User: The target is polyketide cyclase from Bacteroidales.

Target sequence: MDKQIKSTICATLNCNIQTVWKVVTSLNDYSWRSDIVSISFSDKRHFTERNSDDIITHFIVRVFEPYSQYSFDLDNKNLYGTWTGYFKQVDTKTEIKFIEMISVKKWWLYPFAKWYLKKQQKQYVSDLQRKCERYE

Starting nanobody, numbered sequentially along the chain: EVQLVESGGGLVQPGGSLRLSCAASGGTFGREVIGWFRQAPGKEREFVAAIDAVDGTTAYADSVKGRFTISADNSKNTAYLQMNSLKPEDTAVYYCAKIMNFGATDWGQGTLVTVSS

Modelled complex:
């Protein structure tokens, strides 16, 4: 059994929920993401991301409930797991809660994995916040 | 781009010691995890030890625990592997690499360690 790492990030974004949902779920407009080079997809349920280190991650969408919940499985050469995002409109802003549950494929990655996971979550949310500021 | 260069390999008798160095150029370690790996003839490359250069978190393969010590000096952009109580089974080419995005990248060219009578 591979050990699992859970990491959660919460934030309040200065965008309405329709805008946040569109930005997060778009497979065509990923220019706001600083951590990836490209997204390729055959349909809305299956897509891949290529990062700057040429690592390709495969995604399978599990839940797509507009303006409420988005989740997918993810897998690459180093890890696999799930990403779940919860969204809630609060006045003119959007509260988000993103949860990742990840298992590393190489045991020696485990002591470092929580830090890497949190770093990636922070980068994602920071990019999202910047994108939202352009709408406000 | 950061380039990693290993040094410090050589021939040593069983029970001896060596200190390997992994120097970074073209950048700084920053918040990096640096790992040592080794490959004996006819075998796959295997993990030896790793260190987070900032918080000091380490990992060691069971086969080297208590004998090898990894350390880092950020002012010199260098990681070290102190190898004590060396055994013939430790004979291999030793490589350092950055561990980032949950994988090892930016491999050095390797330094040969031979443990023999």
């Amino acid at each position: 059994m591979d050990k699992q790492i859970k990491s959660t990030i919460c934030a309040t974004l200065n965008c309405n929920i329709q805008t946040v949902w569109k930005v997060v779920t778009s497979l065509n407009d990923y220019s706001w993401r600083s951590d990836i080079v490209s997204i390729s997809f055959s349909d809305k349920r299956h897509f891949t991301e290529r990062n700057s280190d040429d690592i390709i991650t495969h995604f399978i969408v599990r839940v797509f409930e507009p303006y409420s919940q988005y989740s997918f499985d993810l897998d690459n050469k180093n890890l696999y797991g799930t990403w779940t995002g919860y969204f809630k409109q609060v006045d003119t802003k959007t509260e988000i809660k993103f949860i990742e549950m990840i298992s590393v494929k190489k045991w020696w990655l485990y002591p470092f994995a929580k830090w890497y996971l949190k770093k990636q979550q922070k980068q994602y949310v920071s990019d999202l916040q910047r994108k939202c500021e352009r709408y406000e | 781009e950061v380039q990693l260069v290993e040094s410090g390999g050589g021939l040593v008798q069983p029970g001896g010691s060596l200190r390997l160095s992994c120097a970074a150029s073209g950048g700084t370690f920053g918040r990096e995890v640096i790992g040592w790996f080794r490959q004996a003839p006819g075998k796959e490359r295997e993990f030896v030890a790793a260190i987070d250069a900032v918080d000091g978190t380490t990992a060691y393969a069971d086969s080297v625990k208590g004998r090898f010590t990894i350390s880092a000096d950020n002012s010199k952009n260098t990681a070290y592997l102190q190898m004590n109580s060396l055994k013939p089974e430790d004979t291999a080419v030793y490589y350092c690499a950055k561990i980032m995005n949950f994988g090892a990248t930016d491999w050095g060219q390797g330094t040969l360690v031979t443990v023999s009578s």

Advisor: All structures and binding effects here are model predictions and should not be taken as experimental measurements.

User: Is D52N in CDR2 predicted to make this nanobody a weaker binder?

Advisor: No, a much stronger one. D52 has no stable contact, whereas N52 lies against target F112 and W115. Binder V54 also gains target W115 and binder T57 gains target P111, although binder N101 loses a backbone hydrogen bond to target N78. A neutral amide probably suits this aromatic surface better than a charge. This mutant becomes the running best.

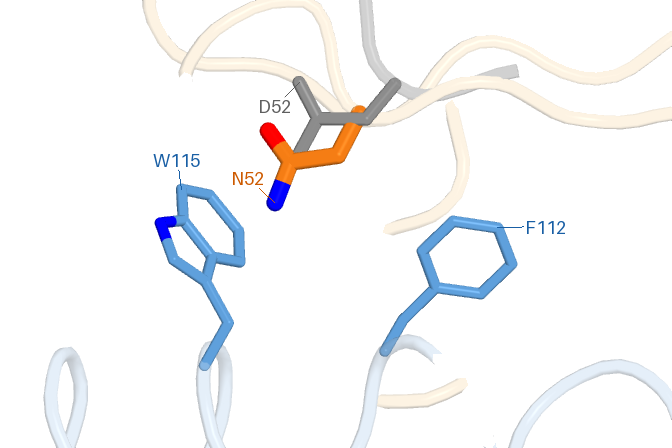
D52N beside target F112 and W115, with the old side chain gray, the new one orange and target residues blue. The close-ups each come from a single predicted structure, whose polar contacts are dashed; only those that persist from model to model count as bonds in the text.

User: How would you categorise T57V in CDR2: affinity-enhancing, affinity-reducing or affinity-neutral?

Advisor: Affinity-neutral, by prediction. Threonine rests on target P111 and F112, while the similarly shaped valine keeps only F112. Exchanging the hydroxyl for a methyl brings no evident benefit, so T57 stays.

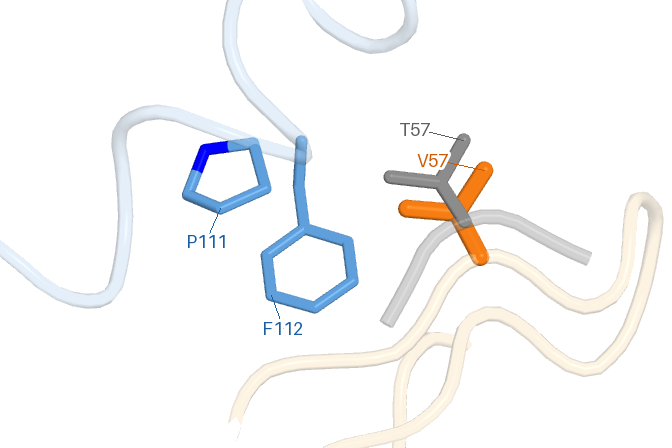
T57V with target P111 and F112.

User: Gain, loss or no change from M100Q in CDR3?

Advisor: No real change is predicted. Methionine and glutamine both just graze target D53 and Y116, so there seems little at stake. The mutation is not kept.

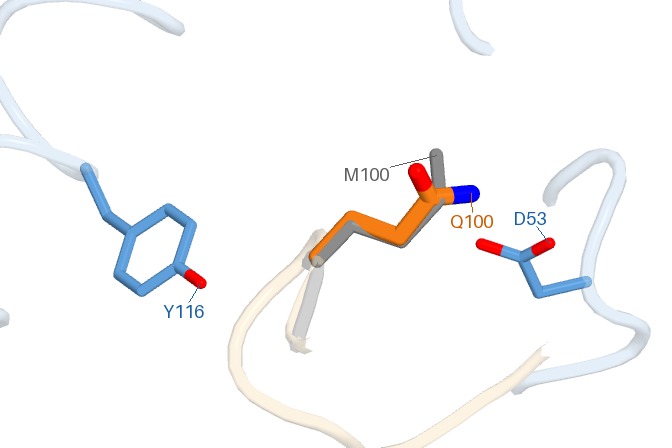
M100Q with target D53 and Y116.

User: Does G103Q in CDR3 weaken predicted binding?

Advisor: No, it strengthens it. Glycine only brushes target N78, but glutamine hydrogen-bonds to it and leans against target I55. Its methylenes and amide tip plausibly suit this mix of nonpolar and polar neighbours. G103Q joins D52N in the running best.

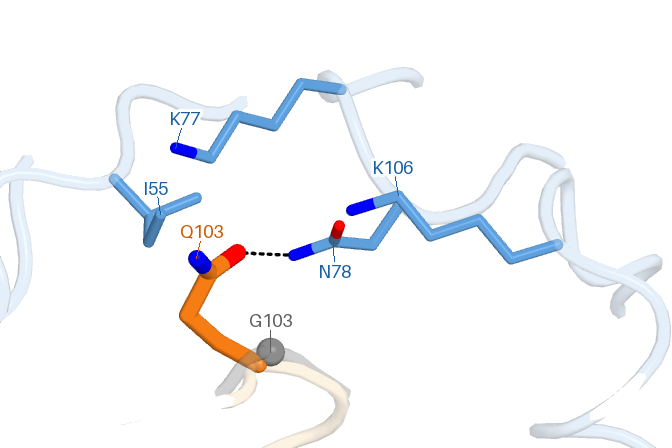
G103Q with target I55, K77, N78 and K106.

User: Which category does T58S in CDR2 fall into?

Advisor: It is predicted to be affinity-neutral. Threonine skims target P111 and F112, and serine skims F112 alone. The missing methyl apparently contributes little, and the running best is unchanged.

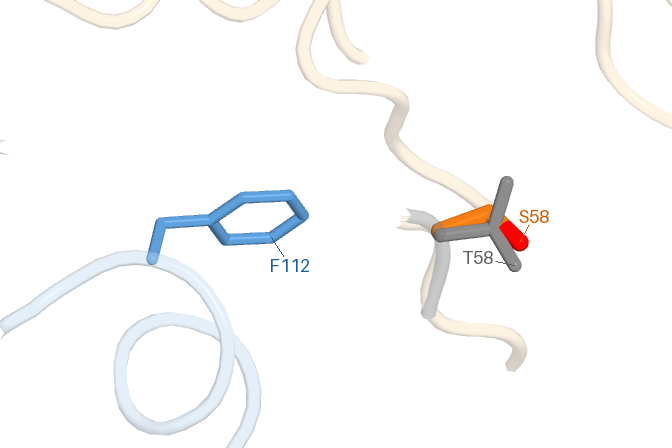
T58S with target F112.

User: Gain, loss or no change from F102I in CDR3?

Advisor: A predicted loss. The phenylalanine sits among target N78, L79, I102, V104, L109, A113, Y116 and L117. Isoleucine keeps the backbone hydrogen bond to N78 but no longer reaches target I102, V104, A113 or L117, and binder Q103 loses its hydrogen bond to target N78. The smaller side chain probably underfills this hydrophobic pocket, so F102 stays.

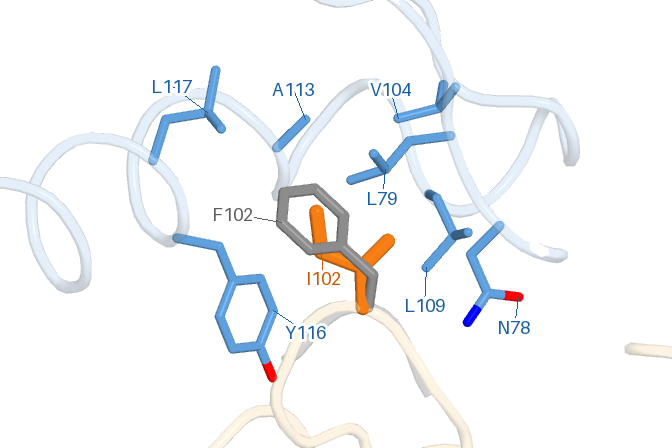
F102I with target N78, L79, V104, L109, A113, Y116 and L117.

User: Do D55N in CDR2 and M100Q in CDR3 together make a weaker binder?

Advisor: No, the prediction is a stronger one. Binder position 55 only grazes target W115 with either residue, though the mutation removes a charge. Position 100 goes from brushing target Y116 to hydrogen-bonding with target D53, a natural partner for an amide. M100Q alone was neutral on an earlier background and D55N is untested alone, so the credit cannot be divided. Both enter the running best.

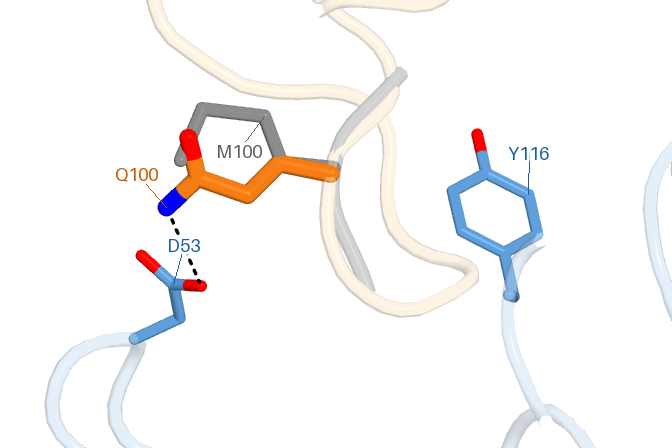
M100Q with target D53 and Y116.

User: How would you categorise T57V on this background?

Advisor: Affinity-neutral again in the predictions. This time valine keeps both of threonine's contacts, target P111 and F112, which suggests that either small branched residue will do. T57 remains.

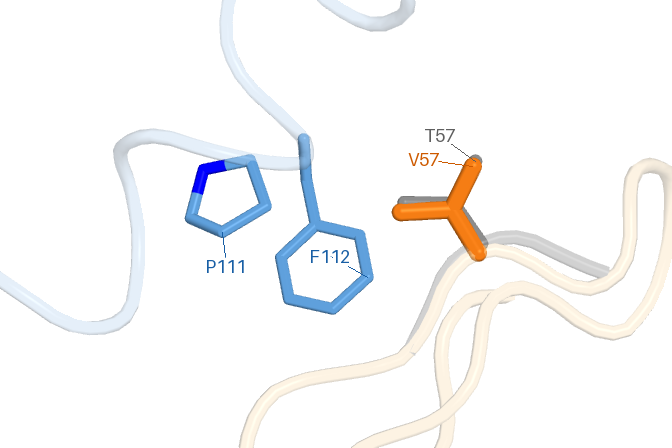
T57V with target P111 and F112.

User: Gain, loss or no change from R31D in CDR1?

Advisor: Essentially no predicted change. Arginine lightly touches target W115 and K119, while the aspartate mutant makes a backbone hydrogen bond to K119. An acid near lysine looks attractive, but neither the charge reversal nor the new bond gives a net benefit. It is not carried forward.

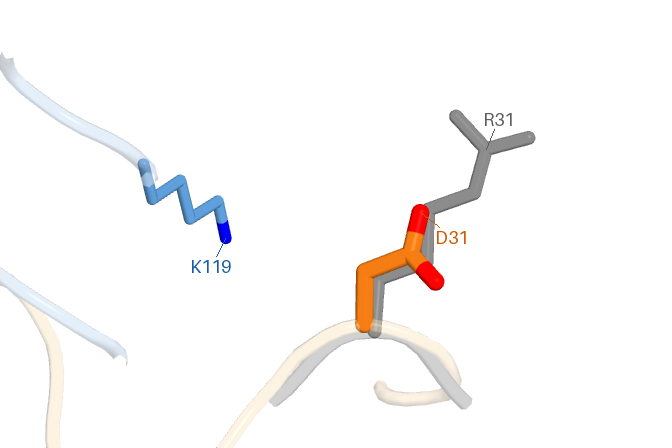
R31D with target K119.

User: Do N52S and T58S, both in CDR2, weaken predicted binding?

Advisor: Yes, it is weaker. S52 keeps target F112 but loses W115, and S58 gives up threonine's faint contacts with target P111 and F112. Binder V33 also loses target W115, and the hydrogen bond from binder Q103 to target N78 disappears. Since T58S was neutral earlier, N52S is the likelier cause, though it is not isolated here. Neither is kept.

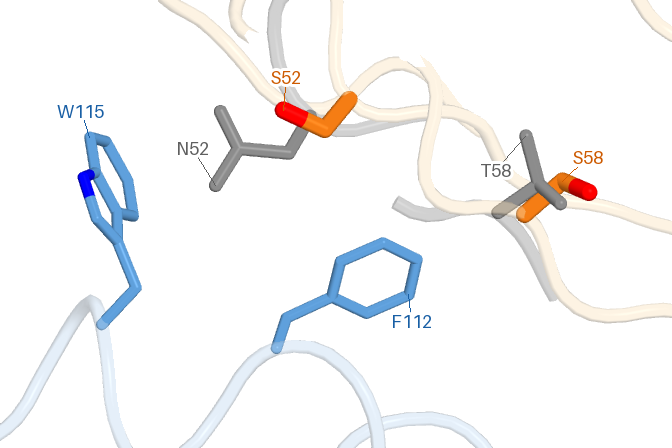
N52S and T58S with target F112 and W115.

User: How would you categorise N52P in CDR2 combined with Q103K in CDR3?

Advisor: Strongly affinity-reducing, by prediction. P52 holds target F112 but not W115. K103 trades glutamine's contacts with target I55 and N78 for a salt bridge to target D53. Binder V33 loses target W115 and Y116, and binder T57 loses target P111. The salt bridge evidently does not make up for these losses, but neither mutation can be blamed alone. The running best stands.

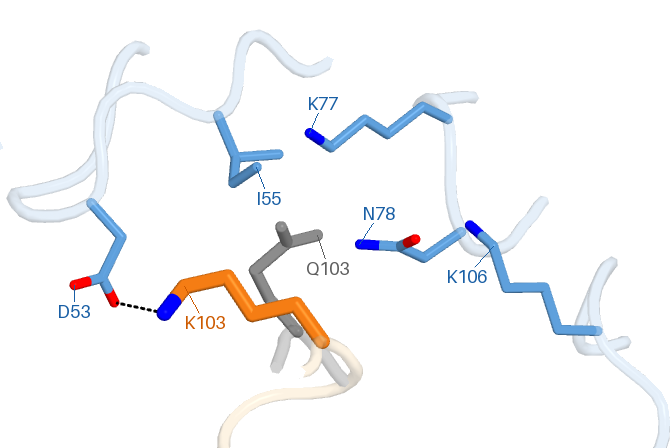
Q103K with target D53, I55, K77, N78 and K106.

User: Gain, loss or no change from F102H in CDR3?

Advisor: The model gives a loss. Histidine keeps the backbone hydrogen bond to target N78 and still meets L79, L109, A113 and Y116, but it loses V104 and L117. Binder Q103 again loses its hydrogen bond to target N78. As with isoleucine, the pocket seems incompletely filled, and this ring is also more polar. F102 is retained.

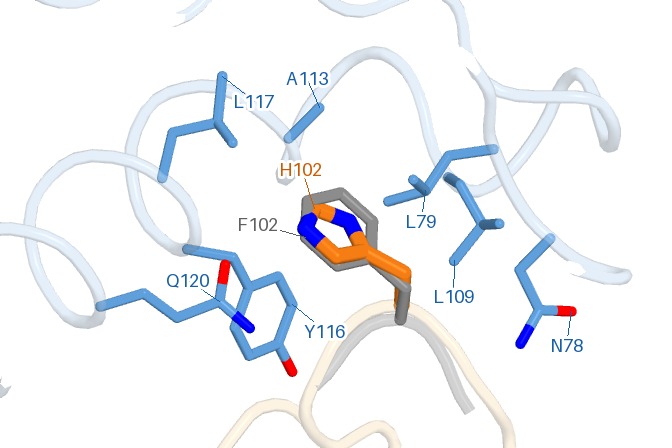
F102H with target N78, L79, L109, A113, Y116, L117 and Q120.

User: Is V33P in CDR1 expected to make a weaker binder?

Advisor: Yes, weaker. Proline touches the same target residues as valine, F112, W115 and Y116, and binder E32 even gains a salt bridge to target K119. The contacts do not explain the result, although proline's backbone constraints might. V33 stays.

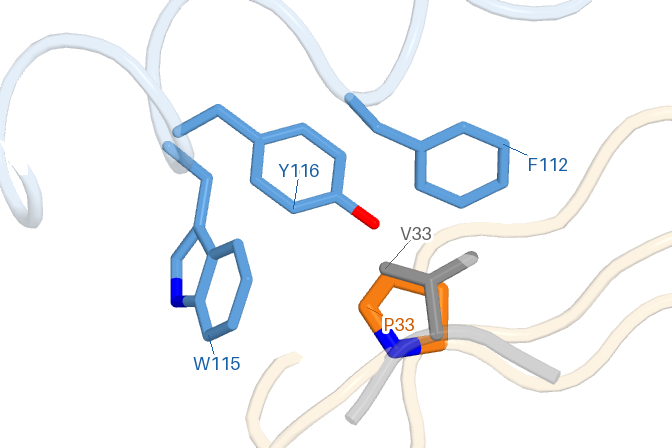
V33P with target F112, W115 and Y116.

User: Which category does A50I in CDR2 fall into?

Advisor: It is predicted to be strongly affinity-reducing. Alanine sits against target F112, and isoleucine adds W108, but binder T57 loses target P111 and binder A59 loses target F112. The extra bulk probably props apart surfaces that fit closely around a methyl group. A50 stays.

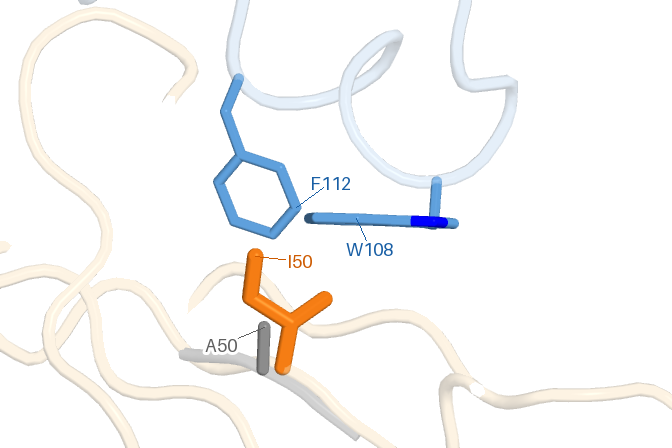
A50I with target W108 and F112.

User: Gain, loss or no change from N52D, which restores the starting residue in CDR2?

Advisor: A large predicted loss. Aspartate keeps target F112 but loses W115. Binder V33 comes away from target W115 and Y116, and binder V54 from W115. The two side chains are nearly the same shape, so the cost likely comes from putting a charge against aromatic rings. N52 is kept.

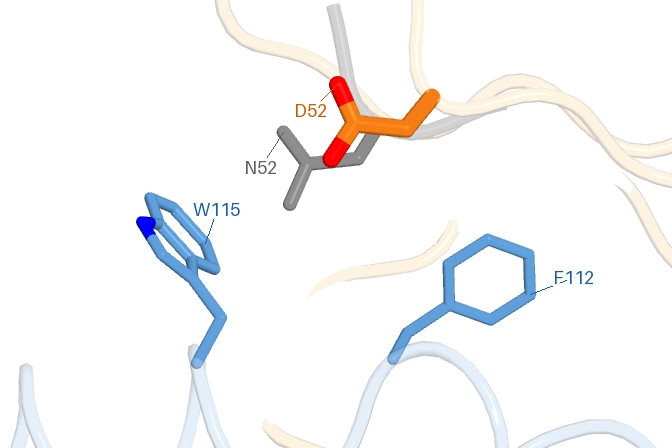
N52D with target F112 and W115.

User: Does N52M at the same position weaken predicted binding?

Advisor: Yes, it does. Methionine touches target F112 and W115 just as asparagine does, but binder V33 and V54 lose W115, and binder F102 loses target L109. Being uncharged is apparently not enough. Every mutant replacing N52 loses the contact between binder V33 and target W115, suggesting that asparagine's size and polarity let its neighbours settle there. The running best is unchanged.

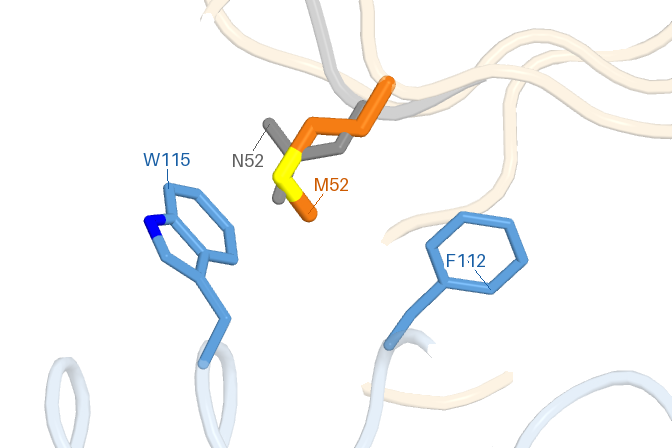
N52M with target F112 and W115.

User: Which design is best overall?

Advisor: The one carrying D52N, D55N, M100Q and G103Q. It is predicted to bind far better than the starting nanobody, and its interface is modelled with confidence.

Final sequence: EVQLVESGGGLVQPGGSLRLSCAASGGTFGREVIGWFRQAPGKEREFVAAINAVNGTTAYADSVKGRFTISADNSKNTAYLQMNSLKPEDTAVYYCAKIQNFQATDWGQGTLVTVSS

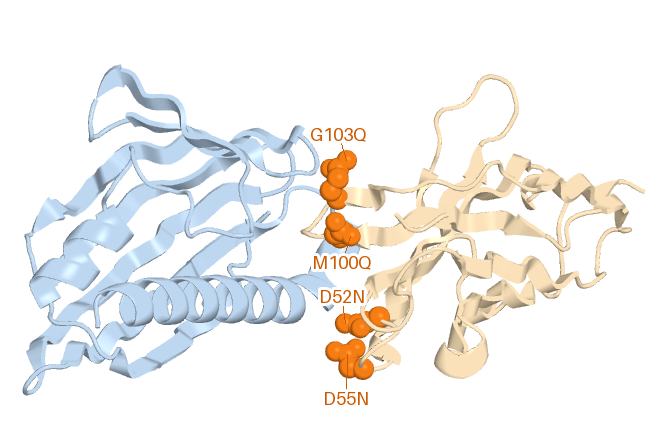
The whole final complex, with the target pale blue, the binder pale orange and side chains that differ from the start as orange spheres.

User: What does this target want from a binder?

Advisor: The predictions favor close coverage of its aromatic helical surface. Binder V33, A50, N52, V54, T57 and A59 cover target P111, F112, W115 and Y116. Here the preferences are valine at 33, a small residue at 50 and asparagine at 52, while 57 accepts threonine or valine. Binder F37, F47, A61 and I99, none of them varied, cover target W107 and W108.

In CDR3, they favor a large nonpolar ring at 102 for the pocket lined by target L79, V104, L109, A113, Y116 and L117. Beside it, glutamine at 103 meets target I55 and N78. Q100, which hydrogen-bonds to target D53, and binder N55 are supported only as a pair.

They argue against aspartate or methionine at 52, bulk at 50, proline at 33, and smaller or more polar residues at 102. A new hydrogen bond or salt bridge is no guarantee of better predicted binding, especially when contacts with the aromatic surface are lost.